A valine on a helix of the target, a BMC domain-containing protein from the Terrabacteria group, lay at the heart of the site, offering a nonpolar surface to a 63-residue minibinder. All structures and binding effects described here were computed rather than measured, and however plausible, they remain predictions.

Target sequence: MKPQQHALGMIETKGVAGLVAAADAAAKTADVRVTLYEKADAGLVTIYVLGEVAAVKASVDAGGEAARQVGQLLATHVIPRPDASLWNMLEKLMPPE

Starting binder: SNYEYTFLRFLKEFYYNLKEYGEDDDDDDKDMKKEFKSVLKKYLKEQGDKFSEETVKEIKSLL

In silico complex, binder last:
């Protein structure tokens, strides 16, 4: 299963401006996929960053810093080897290609 | 470039999500759509010269 070879990064912001800045910086920094996870109440939004562990770590670091400079960064997190159950959940949340 | 493809894909996914999620419509979705468009206009103004013409066209289509 291809996704199990990838790391999972997460960047959560309050507001769209920070999130878009995070996605921009993440996409510029390394070969990753950036996708929307979910919009939550009160303008909280989260993106997922998917790819090789080194790429995800670099992109999340850069994305988090960009979000902090532009808006409100709430959290970042990287899971280097997500469990299979997590990937099953993510497939349900990701749009079809 | 891979950057432009990746970023455009994200923008389109975000736009699609806002459209489908706000099907019943509400004030929060309107505010977020407005903020998203404002952010895209700022990106075109400040960084439009750094994107390919195709990318600029695609971003404008989301406005």
């Amino acid at each position: 299963m291809k996704p199990q070879q990838h790391a999972l990064g997460m960047i959560e912001t309050k507001g769209v401006a920070g999130l878009v800045a995070a996605a921009d910086a993440a996409a510029k920094t390394a070969d990753v996929r950036v996708t929307l996870y979910e919009k939550a109440d009160a303008g909280l939004v989260t993106i997922y960053v998917l790819g090789e562990v080194a790429a995800v770590k670099a992109s999340v670091d850069a994305g988090g810093e960009a979000a902090r400079q532009v808006g409100q960064l709430l959290a970042t997190h990287v899971i280097p080897r997500p469990d299979a159950s997590l990937w099953n959940m993510l497939e349900k949340l990701m749009p079809p290609e | 470039s891979n950057y432009e493809y990746t970023f455009l894909r994200f923008l389109k996914e975000f736009y699609y999500n806002l459209k489908e999620y706000g099907e019943d419509d509400d004030d929060d979705d309107k505010d977020m759509k407005k903020e998203f468009k404002s952010v895209l206009k700022k990106y075109l103004k400040e960084q439009g010269d750094k994107f390919s013409e195709e990318t600029v066209k695609e971003i404008k289509s989301l406005l």

That valine, V20, met F7 and F10 from the binder's first helix and F36, V39 and Y43 from its second. Nearby, target D24 hydrogen-bonded to binder Y3 and Y43. Each candidate was made from, and compared with, the best design so far, the incumbent.

## Candidate 1

F7M, L11E and F14Y in the first helix, with Q47N in the second, were predicted to destabilize the complex severely. No reliable pose emerged. Binder L11 had lain at the edge of target V20, so a carboxylate there may have been poorly accommodated, although no replacement was isolated. The starting design stayed.

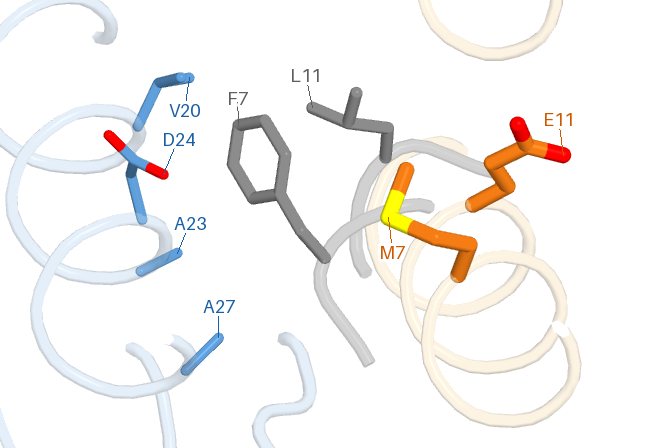
F7M and L11E laid onto the earlier pose near target V20, A23, D24 and A27, with old side chains gray, new ones orange and target residues blue. Only one of the repeated predictions is pictured each time, with dashes for its possible hydrogen bonds; only those that persist from model to model count as bonds in the text.

## Candidate 2

N17F, in the first helix, brought a predicted gain and became the incumbent. The asparagine had rested against target L36, whereas the phenyl ring lay along Y37, E38 and K39. Binder F14 also shifted from target L36 to Y37. The broad ring probably covered more surface, including the nonpolar stems of the charged side chains.

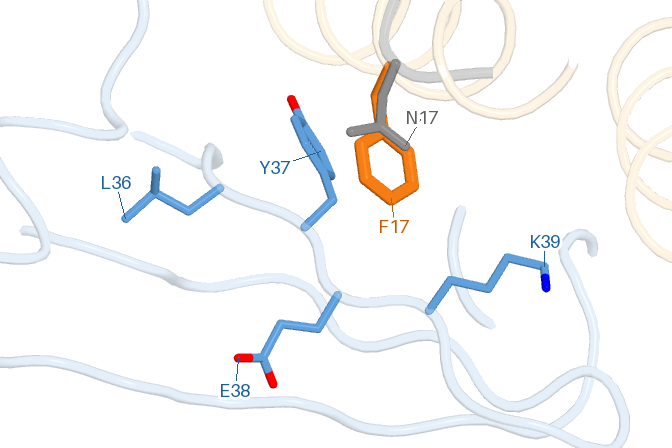
N17F beside target L36, Y37, E38 and K39.

## Candidate 3

T6N, in the first helix, left predicted stability essentially unchanged and was not kept. Packing against target A27 gave way to hydrogen bonds with D31 and the V32 backbone. These may only have repaid the lost packing and the cost of removing water from the amide.

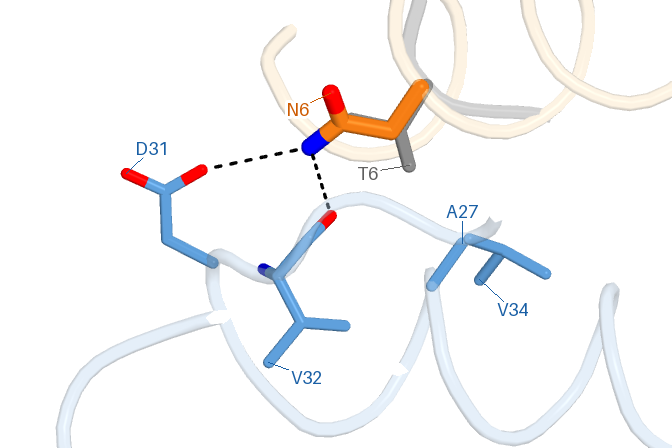
T6N with target A27, D31, V32 and V34.

## Candidate 4

In the second helix, D29S made no appreciable predicted difference, and the incumbent stood. The salt bridge to target K39 vanished, and serine found no lasting partner, while binder F17 picked up target A40. The ion pair apparently contributed little net stability, as is common where water competes.

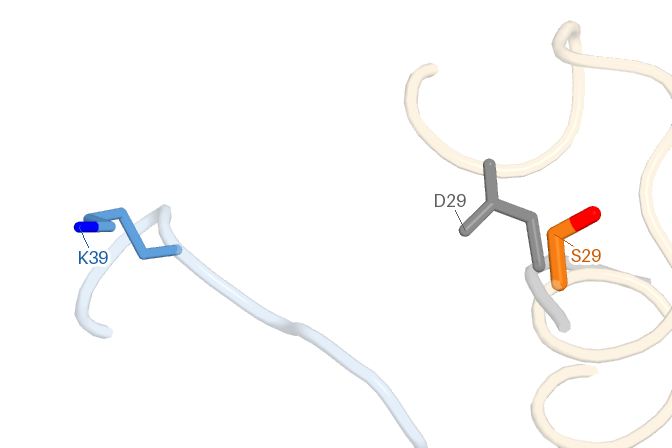
D29S and target K39.

## Candidate 5

R9K, F10I, L11Q and F14H, all in the first helix, produced a large predicted loss. Binder F10 had covered target V20, A23, V34, Y37 and I47, while binder F14 had met V16, L19 and Y37. Smaller or more polar side chains plausibly undermined this hydrophobic cluster, but the candidate could not be placed with confidence.

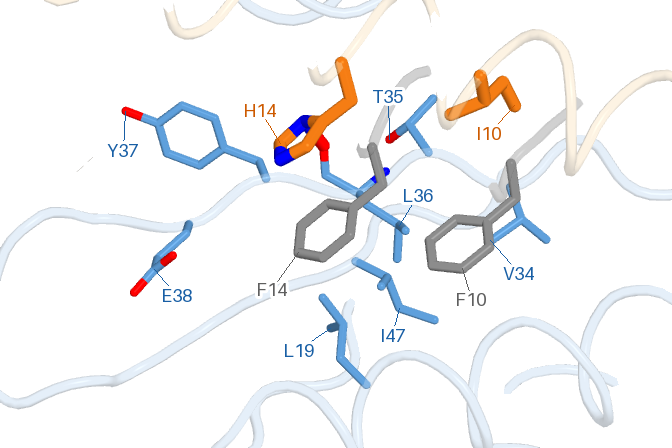
F10I and F14H near target L19, V34, Y37 and I47.

## Candidate 6

T6N, F7M and E13Q in the first helix, with V39T in the second, were predicted to stabilize the complex, and all were carried forward. Binder N6 hydrogen-bonded to the backbone of target V32 and V34 while retaining A27. Binder M7 reached A27 in place of V20, and binder T39 added V16.

Binder Q13 gave up the glutamate's salt bridge to target R33, kept a hydrogen bond to T35, and gained others to E38 and the L36 backbone. Amides both donate and accept hydrogen bonds, which may have suited this strand. T6N alone had been neutral, so the gain presumably required at least one of its companions.

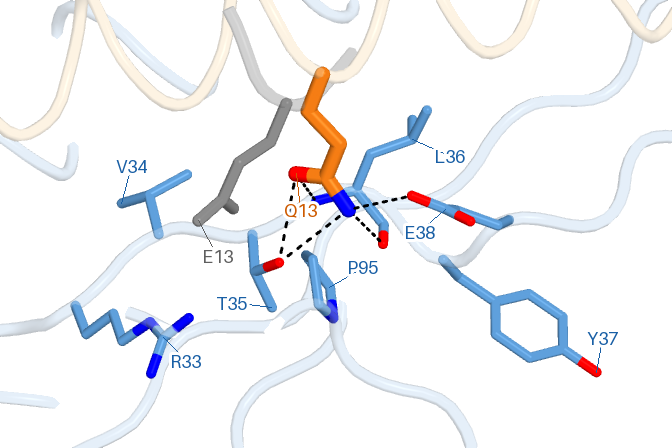
E13Q alongside target R33, T35, L36, Y37 and E38.

## Candidate 7

A predicted loss followed the first-helix replacements Y5L, R9Y, F17Y and Y21W. Binder F17 and Y21 had both touched target A40. Their successors did not, and W21 had no persistent partner. Binder Q13 also lost its hydrogen bond to target E38, suggesting that the bulkier rings fitted this loop less well.

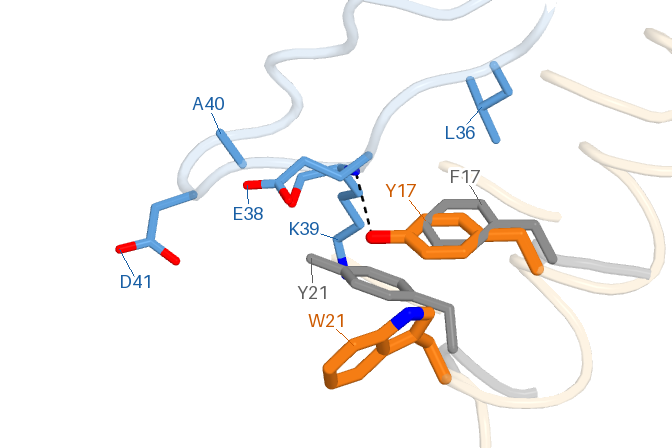
F17Y and Y21W near target L36, E38, K39 and A40.

## Candidate 8

N2L, in the binder's N-terminal loop, was predicted to destabilize the complex. Where asparagine had made no regular contact, leucine leaned on target D31, and binder R9 ceased packing against target R33. Covering a carboxylate with hydrocarbon may have cost more than the new contact returned.

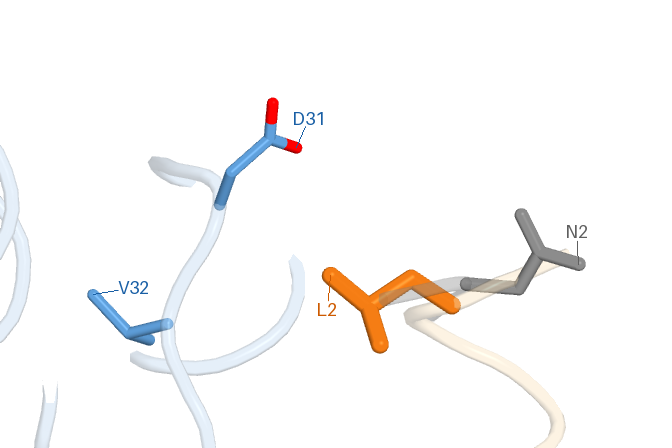
N2L beside target D31 and V32.

## Candidate 9

F14L, in the first helix, was neutral in the predictions and was not adopted. The ring had spanned target V16, L19, V20 and L36, whereas leucine kept only L36. New contacts may have compensated, as binder R9 hydrogen-bonded to the target's V34 backbone and binder M32 reached G43.

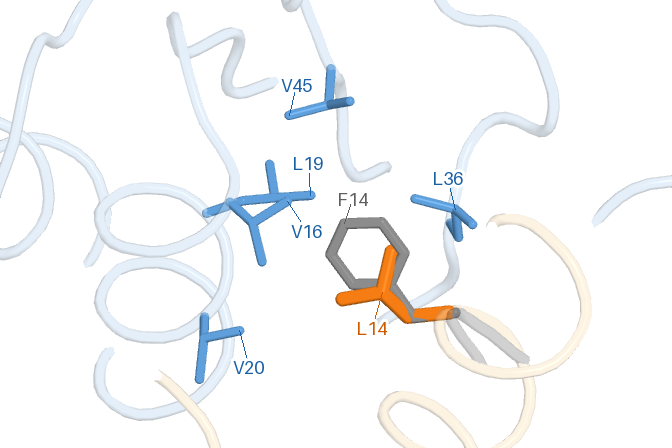
F14L among target V16, L19, V20, L36 and V45.

## Candidate 10

Combining N6Q, F14L and F17W with second-helix M32R gave a predicted loss. Binder Q6 lacked the hydrogen bond to target V32, binder R32 only grazed V16, and binder F10 lost V20. Since F14L alone had been tolerated, the other replacements or their combination seemed responsible, perhaps partly through the charge placed beside nonpolar V16.

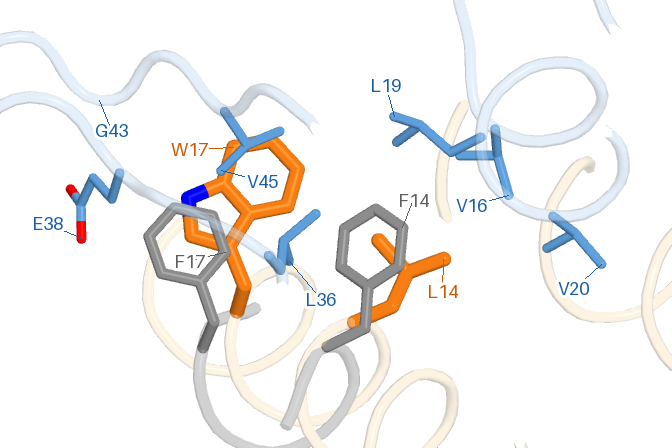
F17W and F14L with target V16, L36, E38 and V45.

## Candidate 11

F14L, joined by D28L, E35D and Q47K in the second helix, was predicted to destabilize the complex. Binder E35 had hydrogen-bonded to the backbone of V16 and A17 at the start of a target helix, but the shorter aspartate reached only V16. Binder K47 gained a salt bridge to target D24, yet faced the like charge of K28, formerly a hydrogen-bond partner. Weaker helix capping or repulsion could have explained the loss.

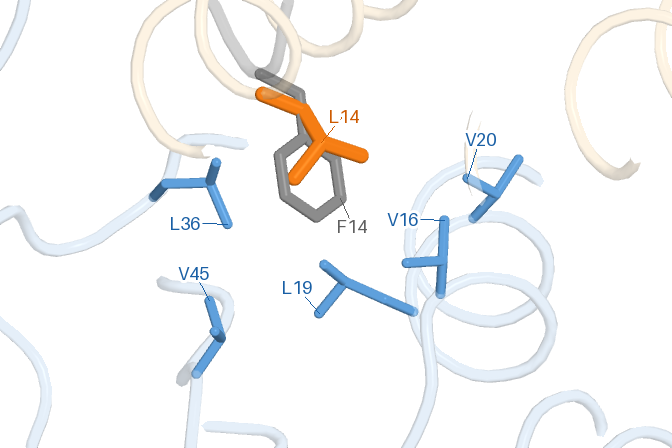
F14L near target V16, L19, V20 and L36.

## Candidate 12

D28L alone yielded neither a predicted gain nor a loss, leaving the incumbent in place. The second-helix aspartate had scarcely reached target A42, while leucine settled against A42 and G43. These small loop residues probably offered little surface to bury.

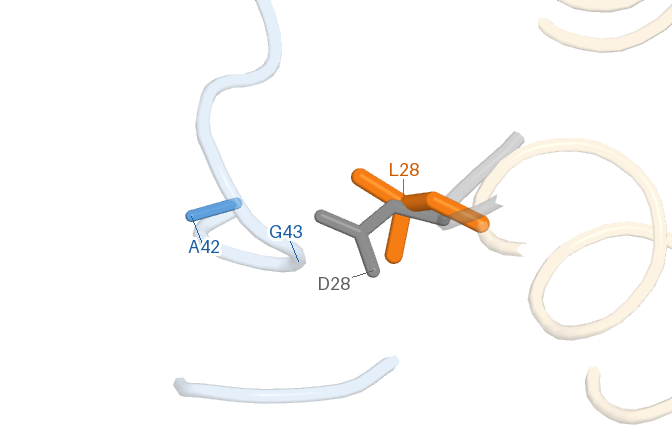
D28L beside target A42 and G43.

## Candidate 13

With Y5D, R9M, F10Y and Q13N in the first helix, the predicted loss was large. Binder Y10 lost the phenylalanine's contacts with target L19 and L36. Binder N13 lost the hydrogen bonds to T35, L36 and E38, touching P95 instead. A hydroxyl in a nonpolar patch and an amide of insufficient reach were both plausible causes.

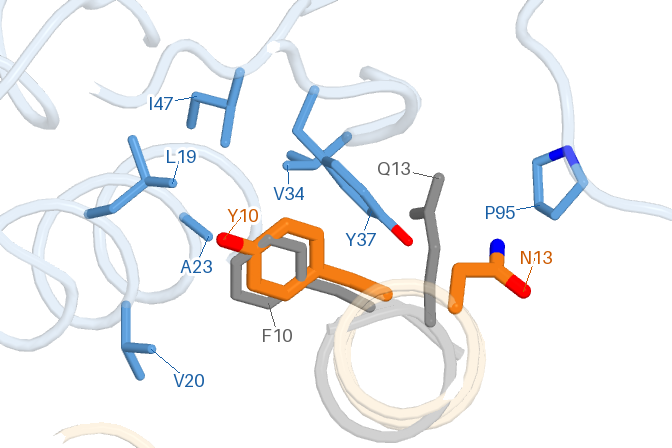
F10Y and Q13N with target L19, V20, A23, I47 and P95.

## Candidate 14

S1D at the N-terminus, with Y3V, R9K and F10A in the first helix, was predicted to destabilize the complex greatly. No dependable binding geometry resulted. Alanine presumably could not fill the space F10 had occupied among target L19, V20, A23, L36 and I47, and valine lacked the hydroxyl for bonding to target D24.

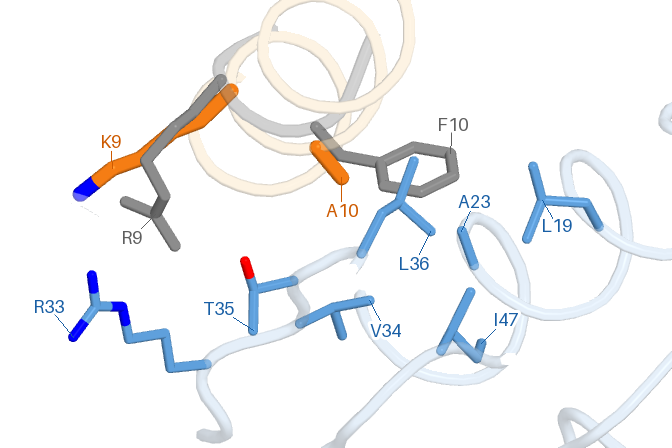
F10A and R9K near target L19, A23, R33, L36 and I47.

## Candidate 15

S1R, N6M, Y21K and Y43R, spread over the N-terminus and both helices, led to a steep predicted loss. Binder M6 could not reproduce the asparagine's hydrogen bonds to the target backbone. Binder R43 formed a salt bridge with target D24, but neighbouring T39 lost target V16 and A17. The new ion pair apparently could not offset the other changes.

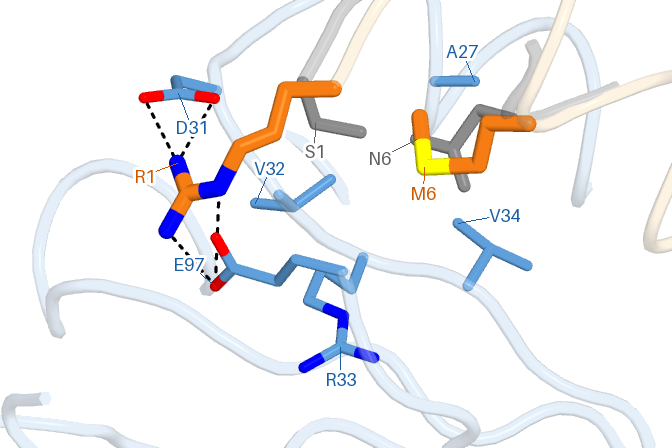
N6M and S1R with target A27, D31, V32, R33 and E97.

## Candidate 16

First-helix M7S, R9H and Y21Q, with second-helix Q47R, were predicted to destabilize the complex sharply. The pose was too uncertain to interpret. Judging from the incumbent, serine may have left a gap over target A23, D24 and A27, while arginine may have repelled target K28.

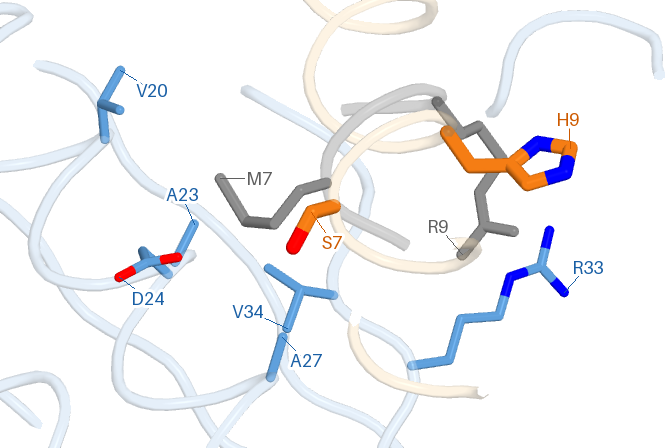
M7S and R9H near target A23, D24, A27 and R33.

## Candidate 17

Y3M, M7G and F17D in the first helix and Y43N in the second incurred a heavy predicted loss, with no credible pose. Both tyrosines that had bonded to target D24 were gone, glycine stripped a packing side chain from a helix, and aspartate replaced a ring beside target E38. Any of these could have contributed.

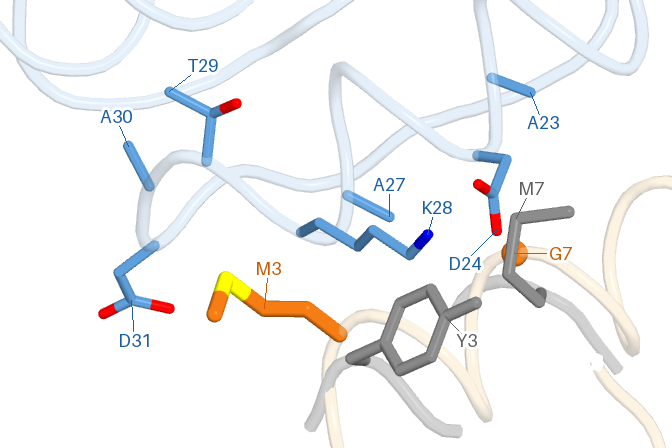
Y3M and M7G laid onto the earlier pose near target A23, D24, A27 and K28.

## What the predictions favored

Candidate 6 was the best overall, carrying T6N, F7M, E13Q, N17F and V39T for a large predicted gain over the start.

Final binder: SNYEYNMLRFLKQFYYFLKEYGEDDDDDDKDMKKEFKSTLKKYLKEQGDKFSEETVKEIKSLL

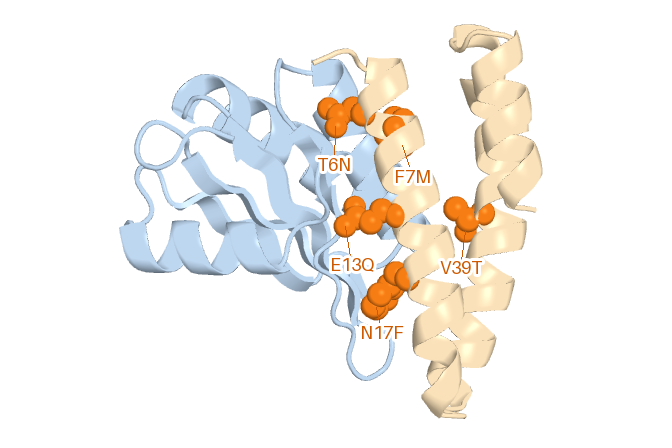
The final complex, with the target pale blue, the binder pale orange and side chains that differ from the start as orange spheres.

The predictions favored a hydrophobic centre, with binder F10 against target L19, V20, A23, L36 and I47, flanked by M7 and either phenylalanine or leucine at position 14. Phenylalanine at binder position 17, along target E38 and K39, gave the only gain traced to a single replacement.

Around that centre, the favored design placed polar groups of suitable reach: N6 and Q13 along the target's strand, E35 at the start of its helix, and Y3 and Y43 at target D24. Binder positions 28 and 29 each tolerated losing their charge. Leucine at position 2 was disfavored on its own. The other changes to avoid were seen only in combinations: shrinking the central side chains or making them polar, shortening Q13 or E35, removing the tyrosines that held D24, and adding positive charge beside target V16 or K28.